# Side-chain replacements in a minibinder for gamma-glutamylcyclotransferase

An arginine sits in a loop near the start of the target chain, a gamma-glutamylcyclotransferase from Burkholderiaceae. It shares the binding site with a helix rich in charged residues and a largely nonpolar patch of strands. The binder has 77 residues and meets this site with its first two helices.

Target sequence: MLRLVDMFFYGLHMDAAGLAKKGVHPRQPRIGYIRDHQIVVATKAVLTRADGKVAAGMVYALTHREIDRLYAGLDDYRAEAFIVQIDAPAQSDPVFIPALAMVHVAPCLHGALDADYITRLGAILTALGLPTSHLPHVG

Starting binder: PDLGDFDDPDEAEEYLIDELAEYALKDIAKYPELQAPDFDAERYASVLAYRAYRAGMSFEDAIEFQRREVEAERRRR

Structure prediction before any mutation:
């Protein structure tokens, strides 16, 4: 039986078309929020603990083979579980699900800005209707 | 679990993750707090199994890890 894992994405992989180009077929798209966390963007997006903040992203259901394909050879990421609040338009009450996110083992919150990365991430966030206030100014 | 019967590493990985998830589901089933209609036990078990597998835990360590996580989740309820 095909086993699916709910994955929370907060970087460029929020873009389903980008996942498809890598041979990954994201299922059941859901906007998700992780409480008491924030996304800090310098060289790349970093998911980090921040009391009172909310990290917004996308949840997709993937197989373990698809997750491995995305992170093949990336020894600097580990899988961590998070409680994700799902934005379910048909429901009045929020739903909380456990989901997996890949987080950097040694995050750099103050690295050099990558203008191309930030621009691409901003376009994805805007297209998804997600906040862009966490993006640093480039230019 | 005996992974010597698999020719394809991806099939061996899938079998191991499925076995881990089955153990997590057995633990989930013990607790009335986790029988709510909005709790997706299959997806939760899959998250635990893959996380333990990706962390490189031995099968026995992964079982104990999952047991403790399920107990913690029941306490949140």
């Amino acid at each position: 039986m095909l086993r699916l894992v709910d994955m929370f994405f907060y970087g460029l992989h929020m873009d389903a078309a980008g996942l498809a180009k890598k041979g990954v077929h994201p299922r059941q798209p859901r906007i998700g929020y992780i409480r008491d966390h924030q996304i800090v963007v310098a060289t790349k997006a970093v998911l980090t603990r921040a009391d009172g903040k909310v990290a917004a992203g996308m949840v997709y259901a993937l197989t373990h083979r698809e997750i491995d394909r995305l992170y093949a050879g990336l020894d600097d990421y580990r899988a961590e579980a998070f409680i994700v609040q799902i934005d379910a338009p048909a429901q009045s009450d929020p739903v909380f699900i456990p989901a997996l996110a890949m987080v950097h083992v040694a995050p750099c919150l103050h690295g050099a800005l990558d203008a191309d990365y930030i621009t691409r991430l901003g376009a994805i966030l805007t297209a998804l209707g997600l906040p862009t206030s966490h993006l640093p100014h480039v230019g | 679990p005996d992974l010597g019967d698999f020719d394809d590493p991806d099939e061996a990985e899938e079998y191991l993750i499925d076995e881990l998830a089955e153990y997590a589901l057995k633990d989930i089933a013990k607790y009335p707090e986790l029988q709510a209609p909005d709790f997706d036990a299959e997806r939760y078990a899959s998250v635990l199994a893959y996380r333990a597998y990706r962390a490189g835990m031995s099968f026995e360590d992964a079982i104990e890890f999952q047991r403790r996580e399920v107990e913690a989740e029941r306490r949140r309820r």

Every structure and outcome here is computed, with nothing measured in a laboratory. Each candidate is built from and compared with the reference, the best design so far.

## Tyr50Thr

Binder Tyr50, in helix 2, lies against target His64, Ile67 and Leu100 and hydrogen-bonds to Asp68. Is the Tyr50Thr candidate a stronger binder?

Result: No, it is predicted to be weaker, and Tyr50 stays. The candidate cannot be placed reliably on the target. Threonine probably lacks the reach and surface of the aromatic ring.

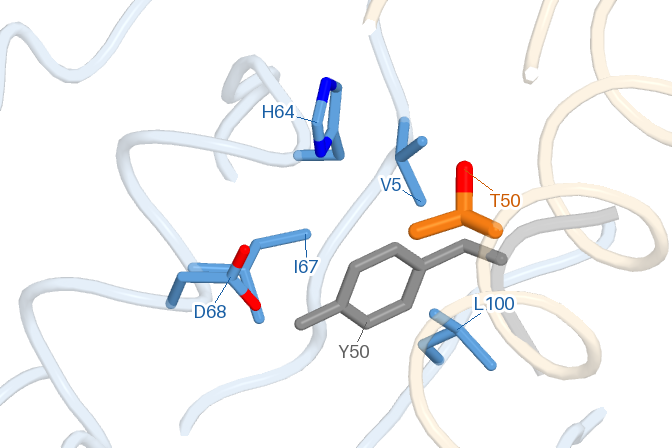
Tyr50Thr, with the old side chain gray, the new one orange and target residues, including His64, Ile67 and Asp68, blue. Here and below, any dashes link polar atoms that lie close in one sampled model; some don't hold up in repeat predictions, and the text doesn't count them.

## Ser46Leu

Binder Ser46, in helix 2, touches target Arg3 and hydrogen-bonds to it. Does Ser46Leu strengthen the binder's hold?

Result: No, predicted binding gets much weaker, and serine stays. No dependable arrangement emerges, but leucine has no hydroxyl and may be too bulky here.

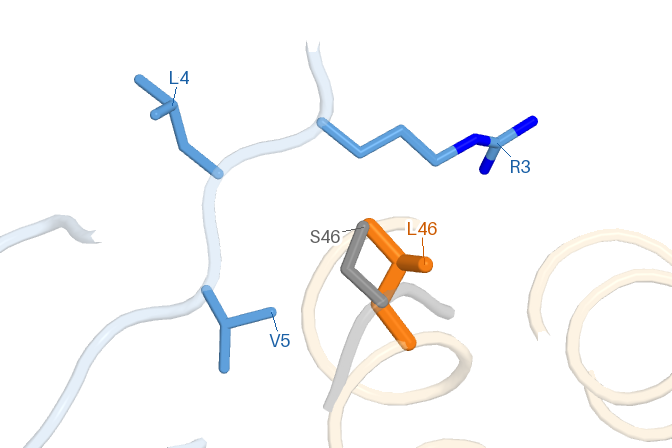
Ser46Leu beside target Arg3, Leu4 and Val5.

## Ile17Met

Binder Ile17, in helix 1, rests on target His64. In which direction does Ile17Met push binding?

Result: Sharply upward in the prediction, making this the new reference. Met17 still meets His64. Binder Tyr50 adds target Ala79 and Met102, and binder Arg51 hydrogen-bonds to the Ala79 backbone, while binder Arg54 loses its salt bridge to target Asp68. Flexible, unbranched methionine may let the helices settle better.

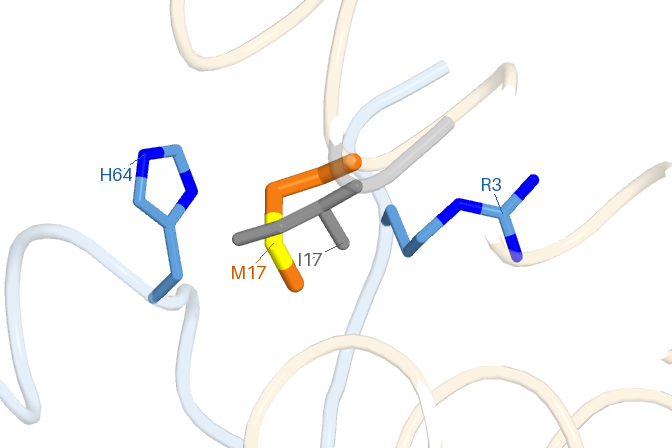
Ile17Met with target Arg3 and His64.

## Glu42Gln/Ser46Asp

In helix 2, binder Glu42 forms a salt bridge with target Arg3, while binder Ser46 hydrogen-bonds to Arg3 and the target's Leu4 backbone. Suppose Glu42Gln/Ser46Asp is introduced: what happens to binding?

Result: It is expected to weaken greatly, and neither replacement is kept. The binder's placement becomes uncertain. Losing the salt bridge or forcing a carboxylate against the target backbone could each be responsible.

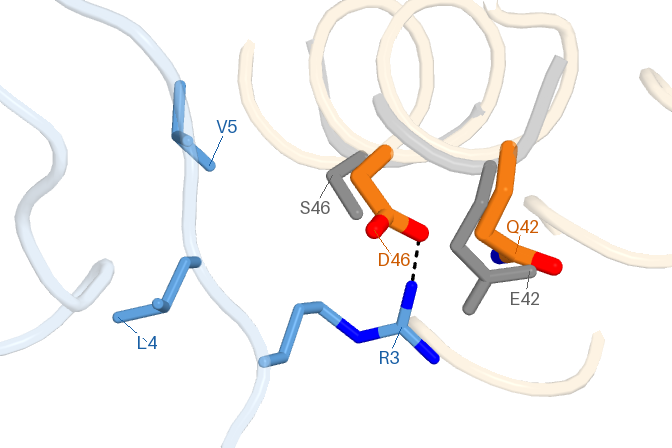
Glu42Gln/Ser46Asp near target Arg3, Leu4 and Val5.

## Val47Gln

Binder Val47, in helix 2, contacts Ala81, Ala99 and Leu100 on the target's strands. Does Val47Gln lose or gain affinity relative to the reference?

Result: It gains predicted affinity and becomes the reference. Gln47 touches target Val5 and Leu100 and hydrogen-bonds to the backbones of Asp6 and Pro98. Among other shifts, target Arg3 gains a salt bridge with binder Glu22 and loses its hydrogen bond with binder Ser46. The longer side chain plausibly reaches across the strands better.

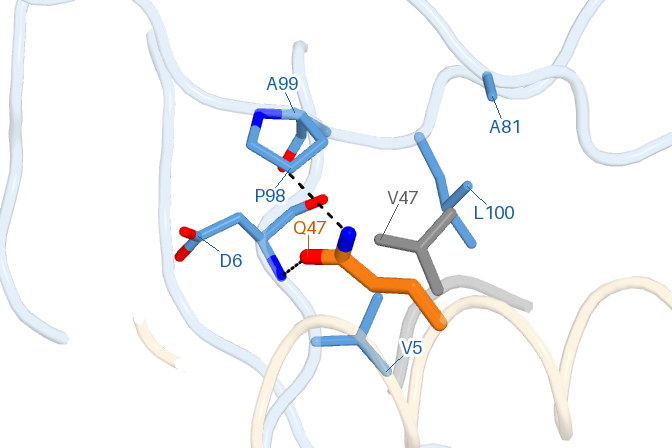
Val47Gln among target Val5, Asp6, Pro98 and Leu100.

## Glu42Asp/Arg54Glu

Binder Glu42 pairs with target Arg3. Binder Arg54, also in helix 2, contacts target Tyr71 and Met102 and hydrogen-bonds to the backbones of Tyr71, Leu74 and Tyr77. Is Glu42Asp/Arg54Glu enhancing, neutral or detrimental?

Result: Strongly detrimental by prediction, with no trustworthy model of the complex, so the reference stands. Glutamate cannot donate arginine's hydrogen bonds, and aspartate may fall short of Arg3, but the two effects cannot be separated.

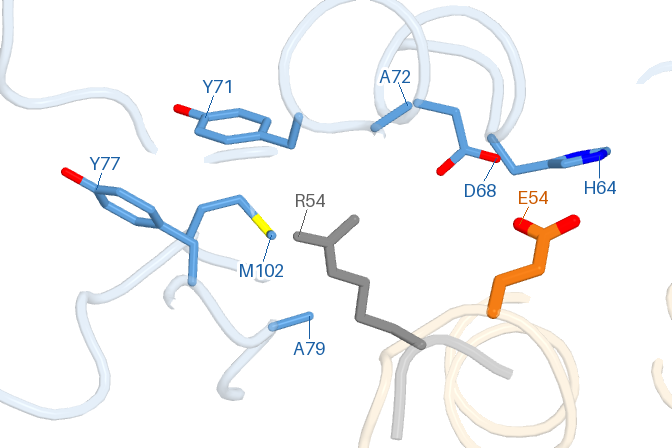
Arg54Glu laid onto the earlier design's pose, near target Tyr71, Tyr77 and Met102.

## Tyr50Thr alongside Met17 and Gln47

Binder Tyr50 now touches target His64, Ile67, Ala79 and Leu100, and still hydrogen-bonds to Asp68. Is the Tyr50Thr candidate a stronger binder in this setting?

Result: No, it is modelled as far weaker, without a settled position, and is set aside. Both comparisons suggest that threonine is too small to span the target's helix and strands.

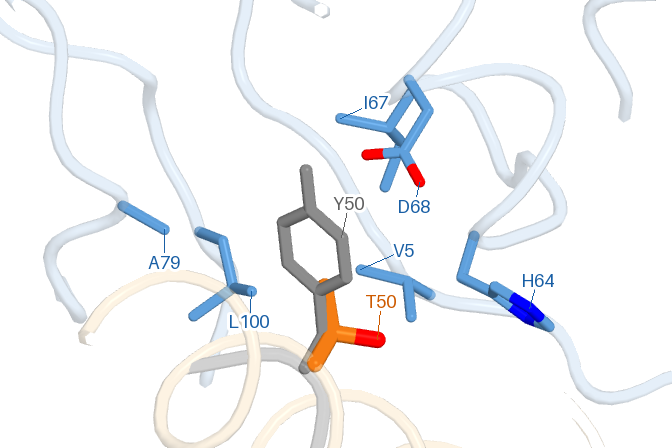
Tyr50Thr overlaid on the earlier design's pose, with target His64, Ile67, Asp68, Ala79 and Leu100.

## Arg43Lys

Binder Arg43, in helix 2, lies along target Leu4, Val5 and Asp6, near the like-charged Arg30. It forms a salt bridge with Asp6 and a hydrogen bond with Gln28. Does Arg43Lys strengthen the binder's hold?

Result: No, computed binding gets much weaker, and Arg43 stays. The candidate's contacts cannot be read reliably. Since lysine keeps the charge, arginine's broad, multiply hydrogen-bonding tip probably matters.

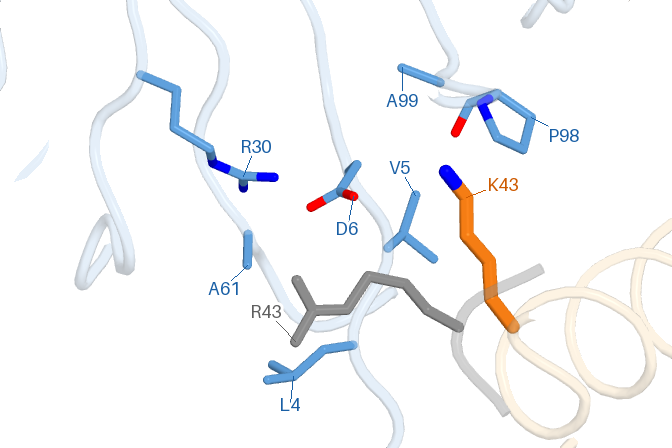
Arg43Lys laid onto the earlier design's pose, beside target Leu4, Val5, Asp6 and Arg30.

## Tyr44Leu

Binder Tyr44, in helix 2, sits against target Pro98. In which direction does Tyr44Leu push binding?

Result: Steeply downward in the prediction, so tyrosine remains. Leu44 still touches Pro98, but binder Gln47 and Arg54 lose hydrogen bonds to the target's Asp6 and Tyr71 backbones, despite gains elsewhere. A flat aromatic face may suit proline's ring better than a branched chain does.

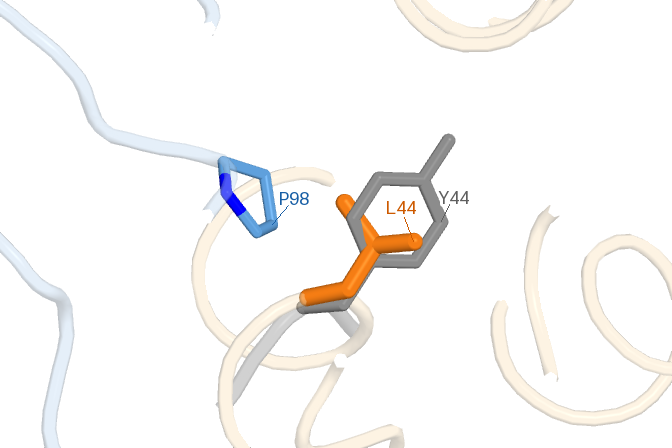
Tyr44Leu with target Pro98.

## Gln47Gly/Tyr53Asn

Binder Gln47 contacts target Val5 and Leu100 and the Asp6 and Pro98 backbones. Binder Tyr53, further along helix 2, only grazes target Asp68. Suppose Gln47Gly/Tyr53Asn is introduced: what happens to binding?

Result: It is expected to weaken markedly, and the reference holds. Gly47 hardly reaches Val5 and Leu100, and Asn53 makes no consistent contact. Glycine may leave a gap and loosen the helix, though Tyr53Asn could contribute too.

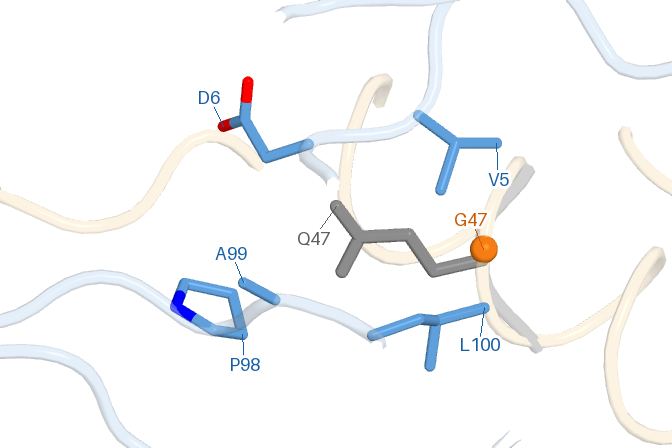
Gln47Gly near target Val5, Asp6, Pro98 and Leu100.

## Glu42Arg

Binder Glu42 offers its negative charge to target Arg3. Does Glu42Arg lose or gain affinity relative to the reference?

Result: It loses a great deal of predicted affinity and is dropped. Arg42 puts a positive charge near Arg3, presumably turning attraction into repulsion.

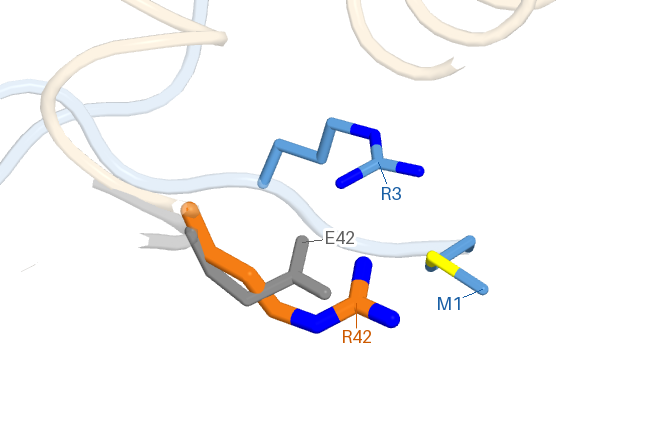
Glu42Arg beside target Met1 and Arg3.

## Glu13His

Binder Glu13, in helix 1, touches target His64 and lies near the similarly charged Asp68. Is Glu13His enhancing, neutral or detrimental?

Result: About neutral by prediction, so the reference is unchanged. His13 just brushes Asp68. Any relief from repulsion may be offset by the lost His64 contact.

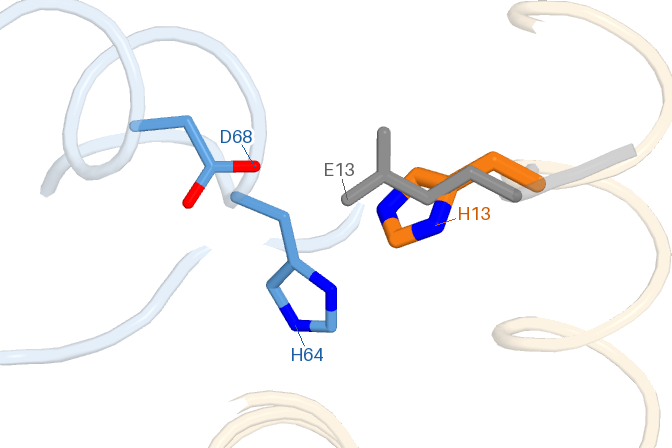
Glu13His with target His64 and Asp68.

## Asp18Tyr

Binder Asp18, in helix 1, forms a salt bridge with target Arg3. Is the Asp18Tyr candidate a stronger binder?

Result: No, it is predicted to be far weaker, and Asp18 stays. Tyr18 leans on Arg3, while binder Arg54 loses hold of target Tyr71. Contact with a ring apparently cannot replace the charge pairing.

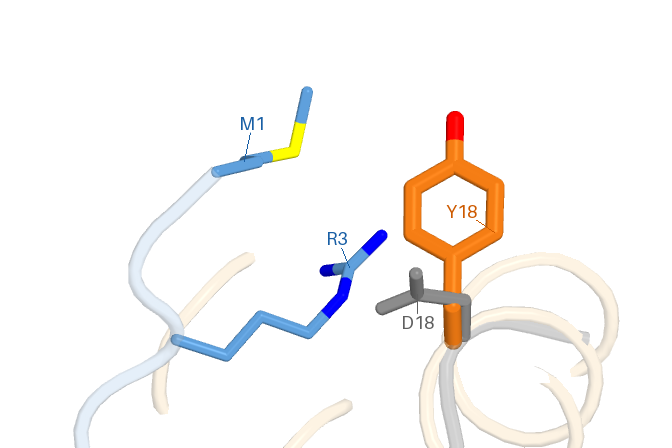
Asp18Tyr near target Met1 and Arg3.

## Glu13Phe/Glu22Asp

In helix 1, binder Glu13 meets target His64 close to Asp68, and binder Glu22 pairs with target Arg3. Does Glu13Phe/Glu22Asp strengthen the binder's hold?

Result: Yes, modelled binding strengthens, and both replacements enter the reference. Phe13 lies against His64 and Asp68, and Asp22 keeps the salt bridge. The backbone of binder Ser46 gains a hydrogen bond to His64. Phenylalanine may remove repulsion while preserving contact that histidine loses, but neither replacement can be credited alone.

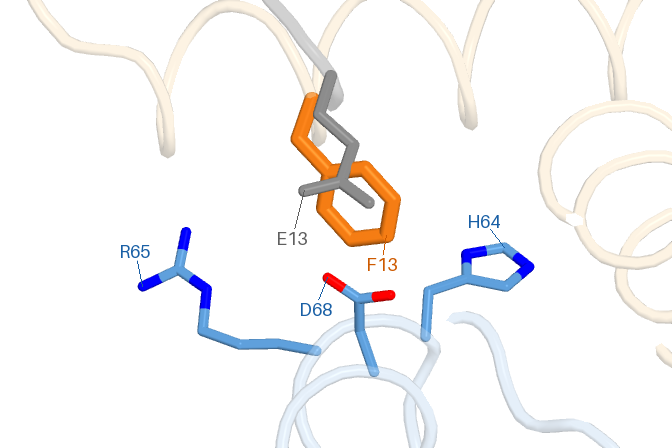
Glu13Phe with target His64, Arg65 and Asp68.

## Ala21Val

Binder Ala21, in helix 1, touches target Arg3. Suppose Ala21Val is introduced: what happens to binding?

Result: Little change is predicted, and alanine stays. Val21 also touches Arg3, suggesting room for a slightly larger side chain but no benefit from it.

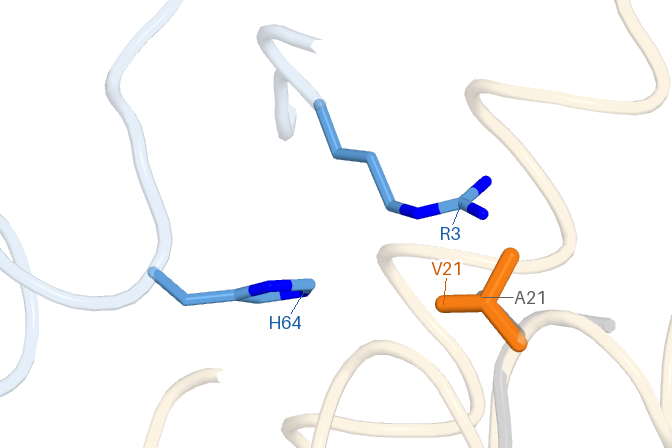
Ala21Val beside target Arg3 and His64.

## Gln47Met

Binder Gln47 now contacts target Val5 and Leu100 and hydrogen-bonds to the Ala99 backbone. Does Gln47Met lose or gain affinity relative to the reference?

Result: Neither, as computed, so glutamine remains. Met47 spreads over target Val5, Ala81, Pro98, Ala99 and Leu100. Wider nonpolar contact may compensate for the hydrogen bond, suggesting that length matters more than polarity here.

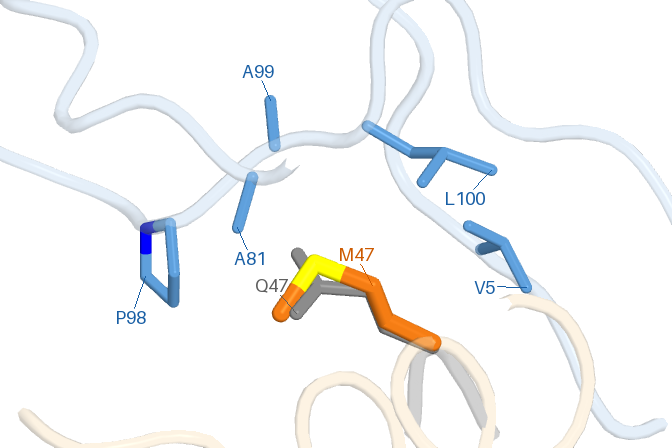
Gln47Met among target Val5, Ala81, Pro98, Ala99 and Leu100.

## Arg43Leu

Binder Arg43 touches target Leu4, pairs with Asp6 and hydrogen-bonds to Gln28, with Arg30 nearby. In which direction does Arg43Leu push binding?

Result: Far downward in the prediction, and arginine stays. No reliable binding arrangement emerges. Leucine, like lysine, probably cannot reproduce arginine's network of polar contacts.

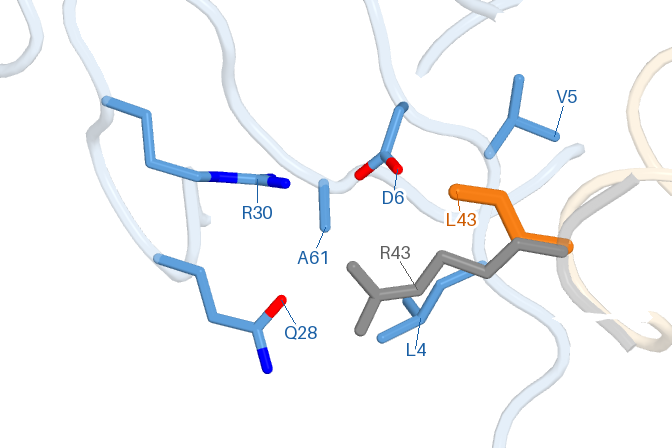
Arg43Leu overlaid on the earlier design's pose, with target Leu4, Asp6, Gln28 and Arg30.

## What does this target want from a binder?

The best design of the series carries Glu13Phe/Ile17Met/Glu22Asp/Val47Gln. It is predicted to bind far better than the start, with a confidently modelled interface.

Final binder: PDLGDFDDPDEAFEYLMDELADYALKDIAKYPELQAPDFDAERYASQLAYRAYRAGMSFEDAIEFQRREVEAERRRR

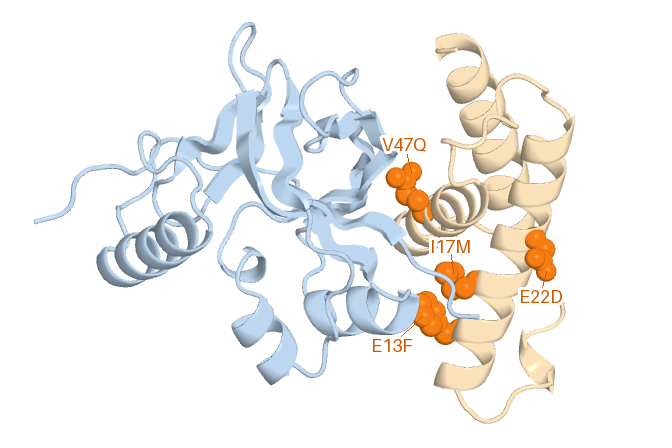
The whole final complex, with the target pale blue, the binder pale orange and side chains that differ from the start as orange spheres.

The predictions favor acidic side chains around target Arg3, supplied by binder Asp18, Asp22 and Glu42, with alanine or valine at position 21 and serine at 46. Against target His64 they favor binder Met17, along with Phe13, whose benefit is seen only together with Asp22.

On binder helix 2, they favor Arg43 facing target Asp6 and Gln28, Tyr44 on target Pro98, a long glutamine or methionine at 47 across the strands, and Tyr50 spanning helix and strands. Binder Arg54 supplies hydrogen bonds to the target backbone, though its contribution is never isolated.

The predictions disfavor removing the negative charge at binder position 18 or reversing it at 42, putting bulky leucine at 46, trading the rings at 44 and 50 for smaller side chains, and replacing Arg43, even with lysine.